Engineer: The target is a CHC2 zinc finger domain-containing protein from Pelagicoccus sp. SDUM812002, possibly just one domain of it: MGKYVNKDSVLRIKKAVEICDHIQSQFPLRRDGELLRGCSPFCGDPRNQCLAVDRTKQRFRCERTGIAGDVIEFEMRSNGIEFVEAVEMLALEYDVYIEYGRTRGFENRRRLNRQ

The starting binder is a nanobody: QVQLQESGGGLVQAGGSLRLSCAASGNLFGVQAMGWYRQAPGKERELVASIARRGYTKYADSVKGRFTISRDNAKNTVYLQMNSLKPEDTAVYYCAALAWNPDSSGRTGYPEYIYWGQGTQVTVSS

A model of the two together, with the target as the first chain:
Amino acid sequence: MGKYVNKDSVLRIKKAVEICDHIQSQFPLRRDGELLRGCSPFCGDPRNQCLAVDRTKQRFRCERTGIAGDVIEFEMRSNGIEFVEAVEMLALEYDVYIEYGRTRGFENRRRLNRQ
Amino acid sequence: QVQLQESGGGLVQAGGSLRLSCAASGNLFGVQAMGWYRQAPGKERELVASIARRGYTKYADSVKGRFTISRDNAKNTVYLQMNSLKPEDTAVYYCAALAWNPDSSGRTGYPEYIYWGQGTQVTVSS
């Protein structure tokens, strides 16, 4: 059933993973003023420099598609995987301890405010 | 565009093994995952296994422990090792690639399986 990663574990991931270094390990990035830029895997054109990565905010944006977020979102979108899967990949890669939340009954893995 | 070419299908006795290959060519930059779907007569196409760009694997429950997906990045080829085959595994197996669909992915924010091979038949006899 669906599991979720607790808030402290997500924060440990975000603290351990520097987004610019992480993305640059996979895709070429070049400094462009205050940002790093490179080709976006989201638009699939290896010639257009539409990926922007902000070291200060620790966020990326693909200017062509509007896909944007933090490093976890980048892993989700660039691998076609869900949040928990992305957190697990990053935890393994960066040797980060993560903990899962308890699920309420058989379905506690879903958000409590689901209406 | 991405082209996918499957190979390795055939006839095999129950309990036997086959290894499927899928060679990918074209613009692979935007491919986020590759995998295998299968379709038996009269049934809908179903995911068998997939491998994401950075190595995360998924398996259908019915094949866990028997099938292994892997890839060779130098050859742009994905493999499906199928062990302990059962008659229920009989199907056409399709290689598929997960990529950004310019027509719809901007709305959903998610890639789709939009590239497909022509399929290779796997027949498992009793």

How does it sit?

Analyst: Every structure and binding change here is computed, and none is measured in a lab. Numbering runs sequentially along each chain. In CDR1, the binder's F29 nestles against target F27 and the loop residues C39, S40, P41, G44, D45 and P46. CDR2 meets a helical surface, where R54 forms salt bridges with target E75 and E93, and K58 with target E85. In CDR3, W100 rests on target F42, T65 and I67. This design is our first reference.

Engineer: The binder's L98, in CDR3, lies against target G80. Does L98F enhance binding?

Analyst: No, predicted binding is essentially unaltered. The phenylalanine finds no lasting contact, while the binder's Q32 gains a hydrogen bond to the target's R77 backbone. The leucine contact seems dispensable.

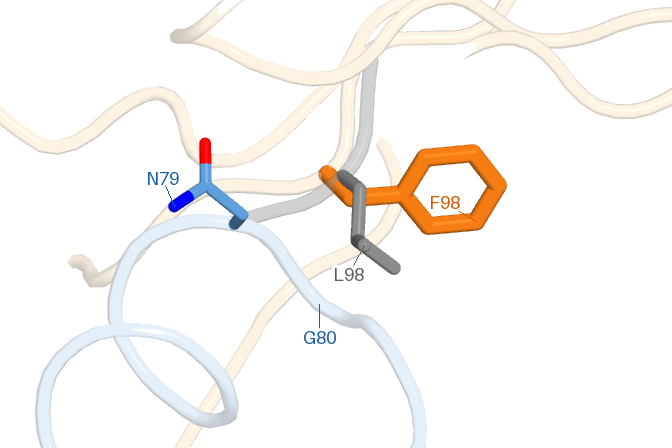
L98F beside target N79 and G80, with the old side chain gray, the new one orange and target residues blue. Here and below, any dashes link polar atoms that lie close in one sampled model; the text counts only contacts that most of the models share.

Engineer: R53 in CDR2 hydrogen-bonds to target Q26, S78 and N79 and leans on target F27. Is R53Y tighter or looser?

Analyst: Much looser in the prediction, with no reliable docking. A rigid ring probably cannot follow arginine's flexible path between these residues.

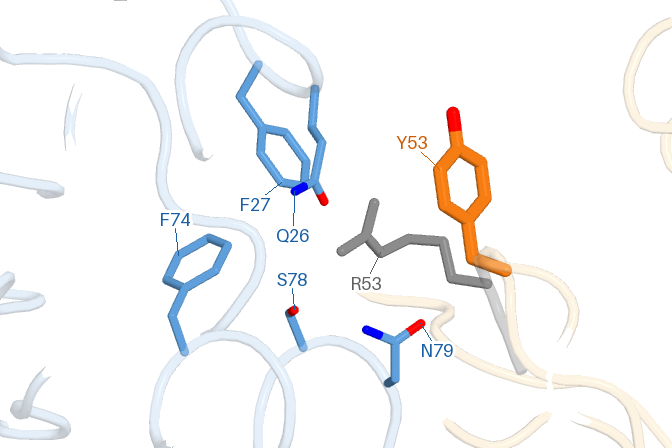
R53Y, overlaid on the reference pose, near target Q26, F27, S78 and N79.

Engineer: I'm tempted to drop L28F+I114N, in CDR1 and CDR3, where neither original residue keeps hold of the target. Would I miss a better binder?

Analyst: No, it is predicted to bind about the same. Neither replacement engages the target either.

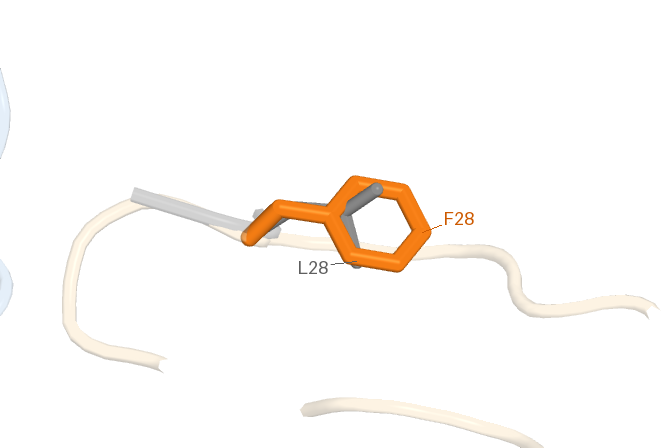
L28F, with no target residue near enough to draw.

Engineer: The binder's F29 lies on target F27 and the loop around P41. Verdict on F29R?

Analyst: Strongly detrimental, as modelled, and no dependable pose emerges. A charged, flexible chain is probably a poor substitute for a flat, nonpolar ring here.

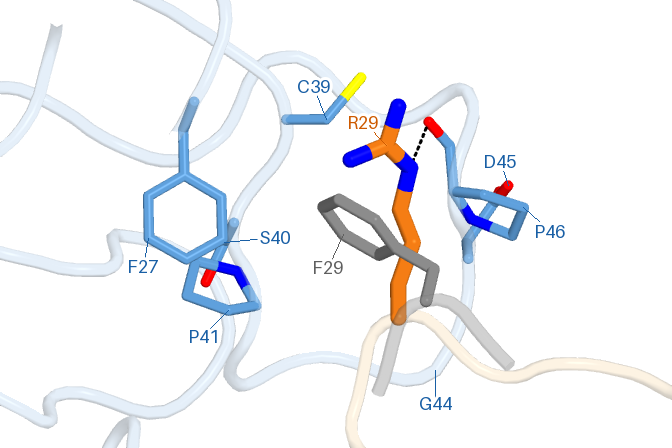
F29R among target F27, C39, P41, D45 and P46.

Engineer: A52 in CDR2 sits against target N79. Does A52L enhance binding?

Analyst: No, it sharply reduces predicted binding and leaves the pose uncertain. There may be room for little more than a methyl group.

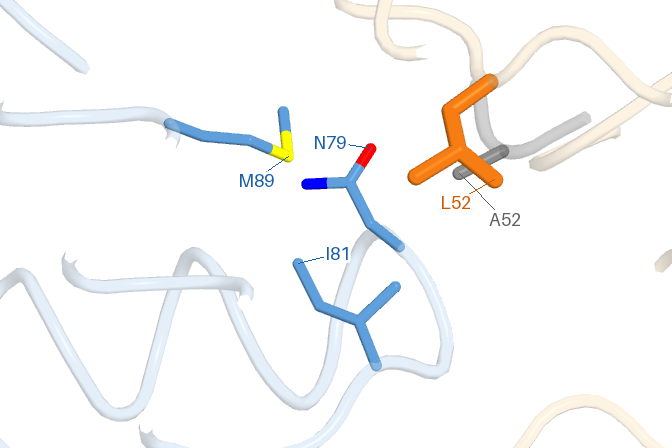
A52L near target N79, I81 and M89.

Engineer: F29K+L98F replaces the ring on the target's P41 loop and the leucine on target G80. Tighter or looser?

Analyst: Far looser by prediction, without a trustworthy pose. L98F alone is neutral, so suspicion falls on the lysine, which like arginine puts charge where a ring sat.

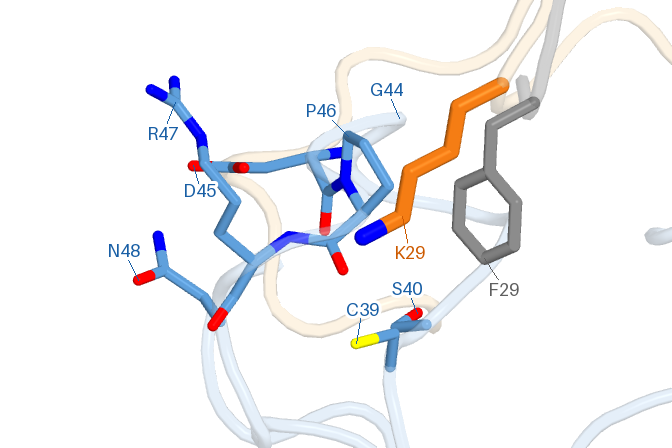
F29K, overlaid on the reference pose, near target C39, G44, D45 and P46.

Engineer: F29D puts an acid in place of that same ring. Would dropping it mean missing a better binder?

Analyst: No, drop it; computed binding falls steeply and the docking is unreliable. Both charges fare badly, suggesting that the patch needs nonpolar coverage.

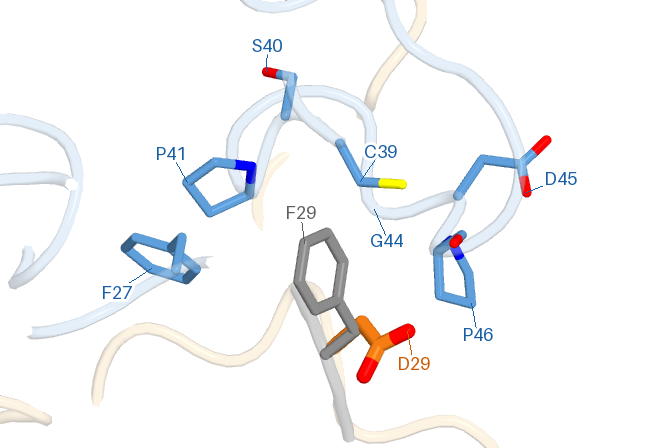
F29D, overlaid on the reference pose, near target F27, P41 and D45.

Engineer: R54 in CDR2 has those two salt bridges and also touches target Q26, N79 and M89. Verdict on R54N?

Analyst: Predicted to be beneficial, so it becomes the reference. N54 hydrogen-bonds to target E75 and keeps the backbone bond to N79 and the contact with M89. The salt bridges go, as do the binder's R53 bonds to target Q26 and S78. A compact polar group may simply fit better, and exposed salt bridges often add little.

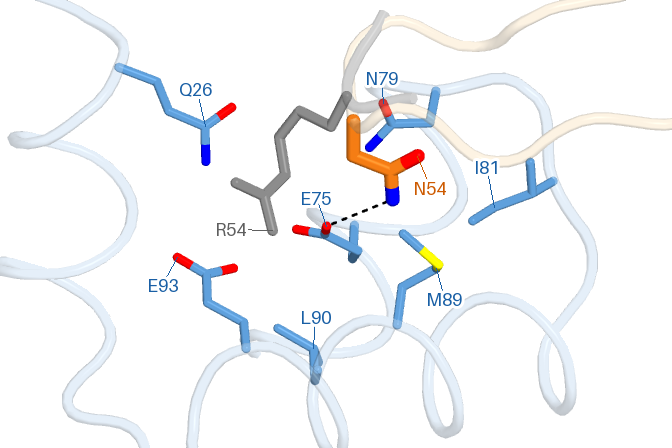
R54N near target Q26, E75, N79, M89 and E93.

Engineer: N27 in CDR1 hydrogen-bonds to the target's G44 backbone, and N54 to target E75. Does N27D+N54F enhance binding?

Analyst: No, predicted binding is greatly reduced, with no convincing pose. Both side chains lose their hydrogen-bond donors, but this pair cannot show which matters more.

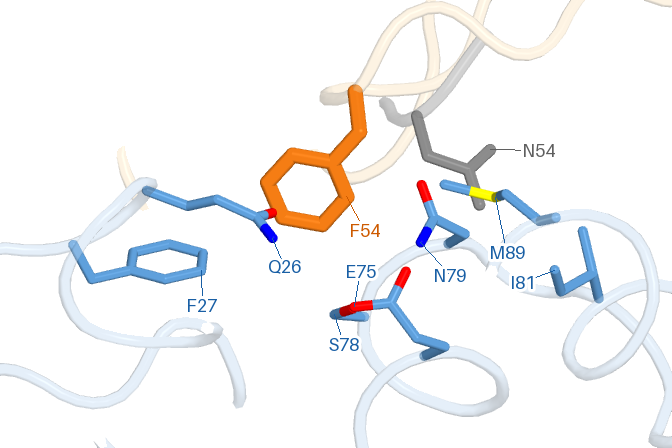
N54F near target Q26, E75, N79 and M89.

Engineer: The binder's A52 and R53 both meet target N79, and R53 still touches target F27. Is A52Q+R53T tighter or looser?

Analyst: It is expected to be much looser, and no clear pose is found. Glutamine may crowd the site, as leucine seems to, and threonine may lack the reach. Either could be responsible.

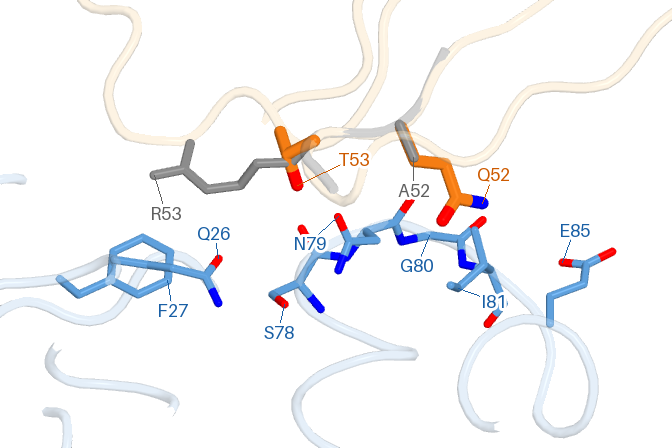
A52Q+R53T, overlaid on the reference pose, near target F27, S78 and N79.

Engineer: G30 in CDR1 only grazes target P41 and G44. Would I lose a better binder by dropping G30P?

Analyst: No, modelled binding is about the same. Proline picks up contact with target G44 while the binder's F29 loses it, which looks like an even trade.

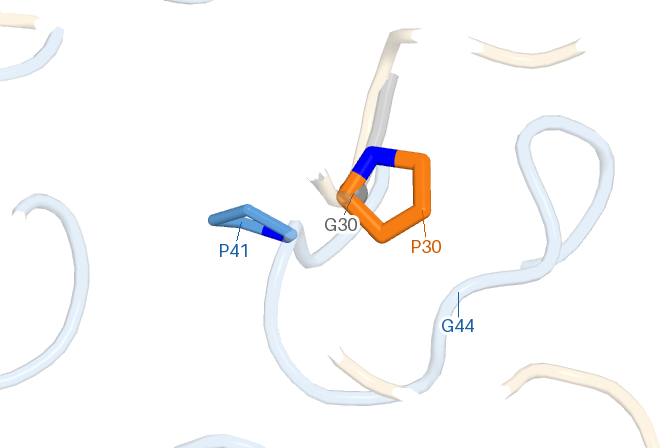
G30P beside target P41 and G44.

Engineer: Within CDR2, R53 touches target F27 and N79, while Y56 covers target I81, E85 and M89 and hydrogen-bonds to E85. Verdict on R53S+Y56V?

Analyst: Heavily detrimental in the prediction, with the placement uncertain. Shortening both probably strips away too much contact, though their shares can't be separated.

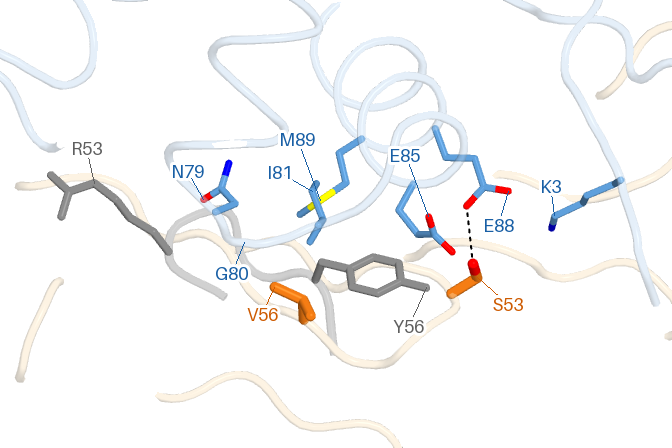
R53S+Y56V near target N79, I81, E85 and M89.

Engineer: Does Y56L, changing only that tyrosine, enhance binding?

Analyst: No, predicted binding hardly changes. Leucine covers the same three target residues without the hydrogen bond. The binder's W100 gains contact with target P41, and Y110 with target T65. Packing seems to matter more here than the hydroxyl.

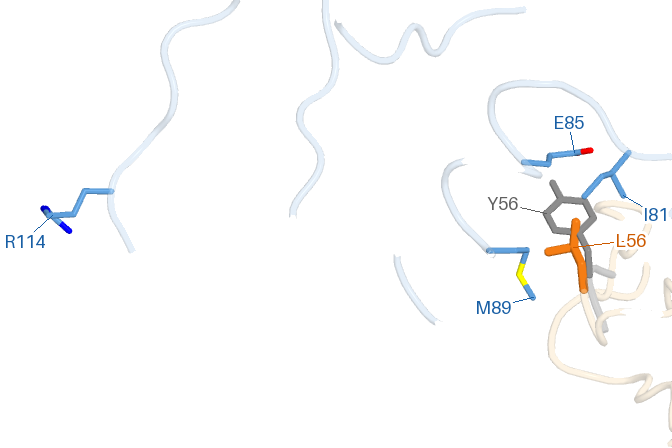
Y56L against target I81, E85 and M89.

Engineer: Y110 in CDR3 now just brushes target R77. Is Y110P tighter or looser?

Analyst: Tighter, as computed, and the reference now carries R54N+Y110P. Proline makes no lasting target contact, though the binder's W100 gains one with target P41. It may stiffen CDR3 in a useful shape, but the contacts alone don't explain the gain.

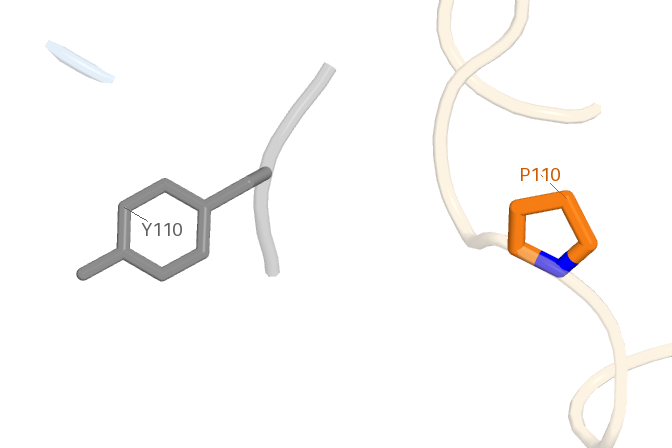
Y110P, with the earlier binder overlaid on the new pose and no target residue near enough to draw.

Engineer: N54R restores arginine where asparagine meets target E75, N79 and M89. If I drop it, do I miss a better binder?

Analyst: No, predicted binding declines. The salt bridges to target E75 and E93 return, but the M89 contact is lost. Again, fit appears to outweigh charge pairing.

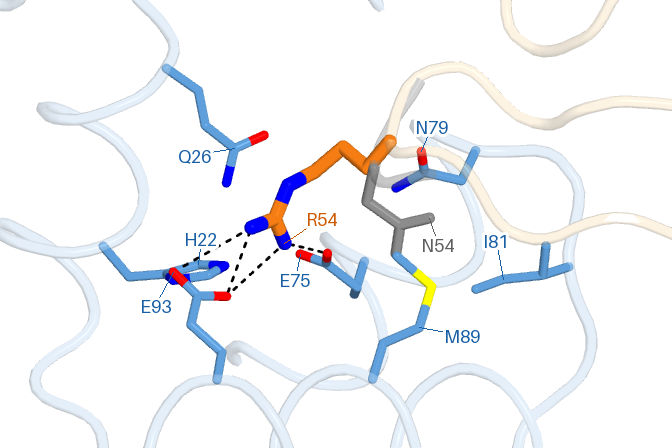
N54R near target Q26, E75, N79, M89 and E93.

Engineer: And the verdict on N54F alone, replacing that same partner of target E75?

Analyst: Severely detrimental by prediction, with no credible pose. The ring is bulky and cannot donate a hydrogen bond to the glutamate. This mutation could by itself account for the N27D+N54F result.

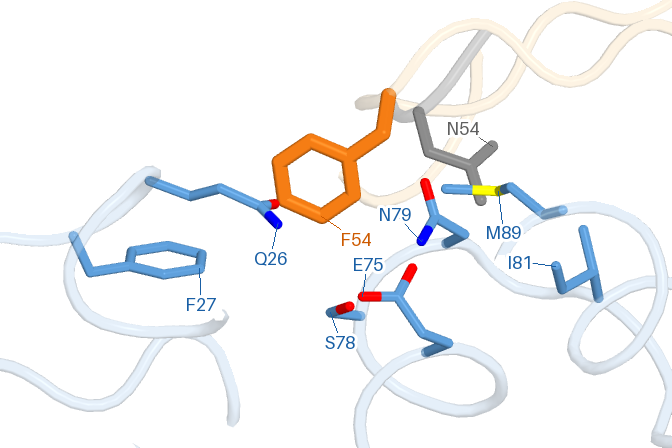
N54F near target E75, N79, I81 and M89.

Engineer: In CDR3, W100 touches target P41, F42, I67 and R77 and bonds to the R77 backbone, while T108 has no regular partner. Does W100Y+T108Y enhance binding?

Analyst: Yes, it enhances predicted binding, and both mutations join the reference. Y100 gives up target P41, keeps the rest and adds a hydrogen bond to the R77 side chain. Y108 reaches target T65. The binder's Q32 shifts from target G80 to a bond with the P41 backbone. Either tyrosine, or both, could supply the gain.

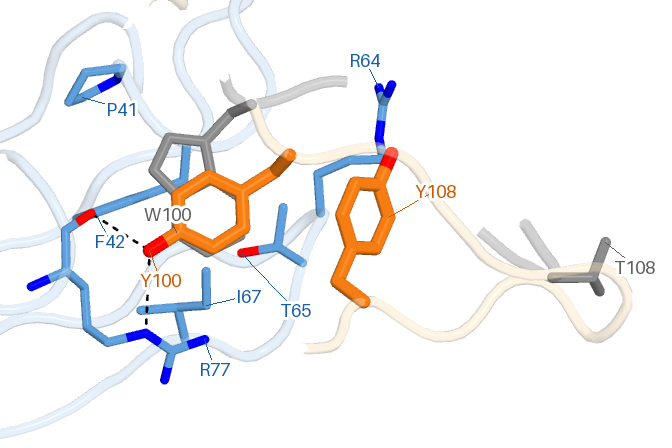
W100Y+T108Y near target P41, F42, T65, I67 and R77.

Engineer: The binder's G30 skims target P41 and G44. Is G30A tighter or looser?

Analyst: Looser, as modelled. Alanine only grazes target P41. The binder's Q32 swings back from target P41 to G80, F29 loses target D45, and R53 loses a bond to the target's S78 backbone. Proline was tolerated in an earlier reference, so a subtle loop shift seems likelier than simple crowding.

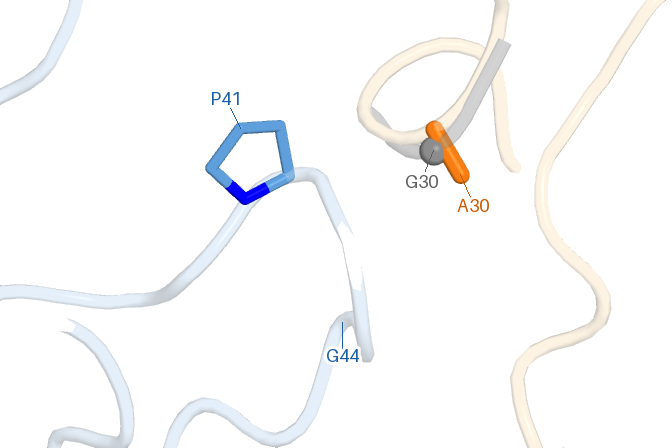
G30A beside target P41 and G44.

Engineer: Which design comes out best, and what does this target want?

Analyst: The best is R54N+W100Y+T108Y+Y110P, predicted to bind far better than the start, with a confidently modelled interface: QVQLQESGGGLVQAGGSLRLSCAASGNLFGVQAMGWYRQAPGKERELVASIARNGYTKYADSVKGRFTISRDNAKNTVYLQMNSLKPEDTAVYYCAALAYNPDSSGRYGPPEYIYWGQGTQVTVSS

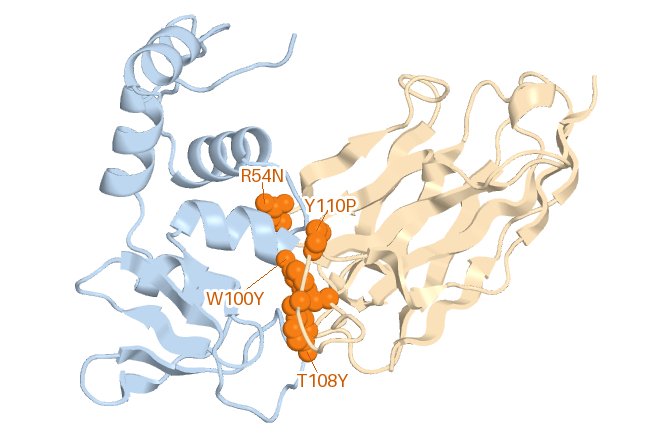
The final complex, with the target pale blue, the binder pale orange and mutated side chains as orange spheres.

The predictions favor a binder that keeps phenylalanine at 29 against the target's P41 loop, glycine at 30, small alanine at 52 against target N79, and long, flexible arginine at 53. They prefer compact, polar asparagine at 54 for target E75, and accept tyrosine or leucine at 56 over target I81 and M89. In CDR3 they favor proline at 110 and, as a pair, tyrosines at 100 and 108 facing target F42, T65, I67 and R77. They argue against charge at 29, alanine at 30, bulk at 52, the aromatic rings tried at 53 and 54, and choosing arginine at 54 just for its salt bridges.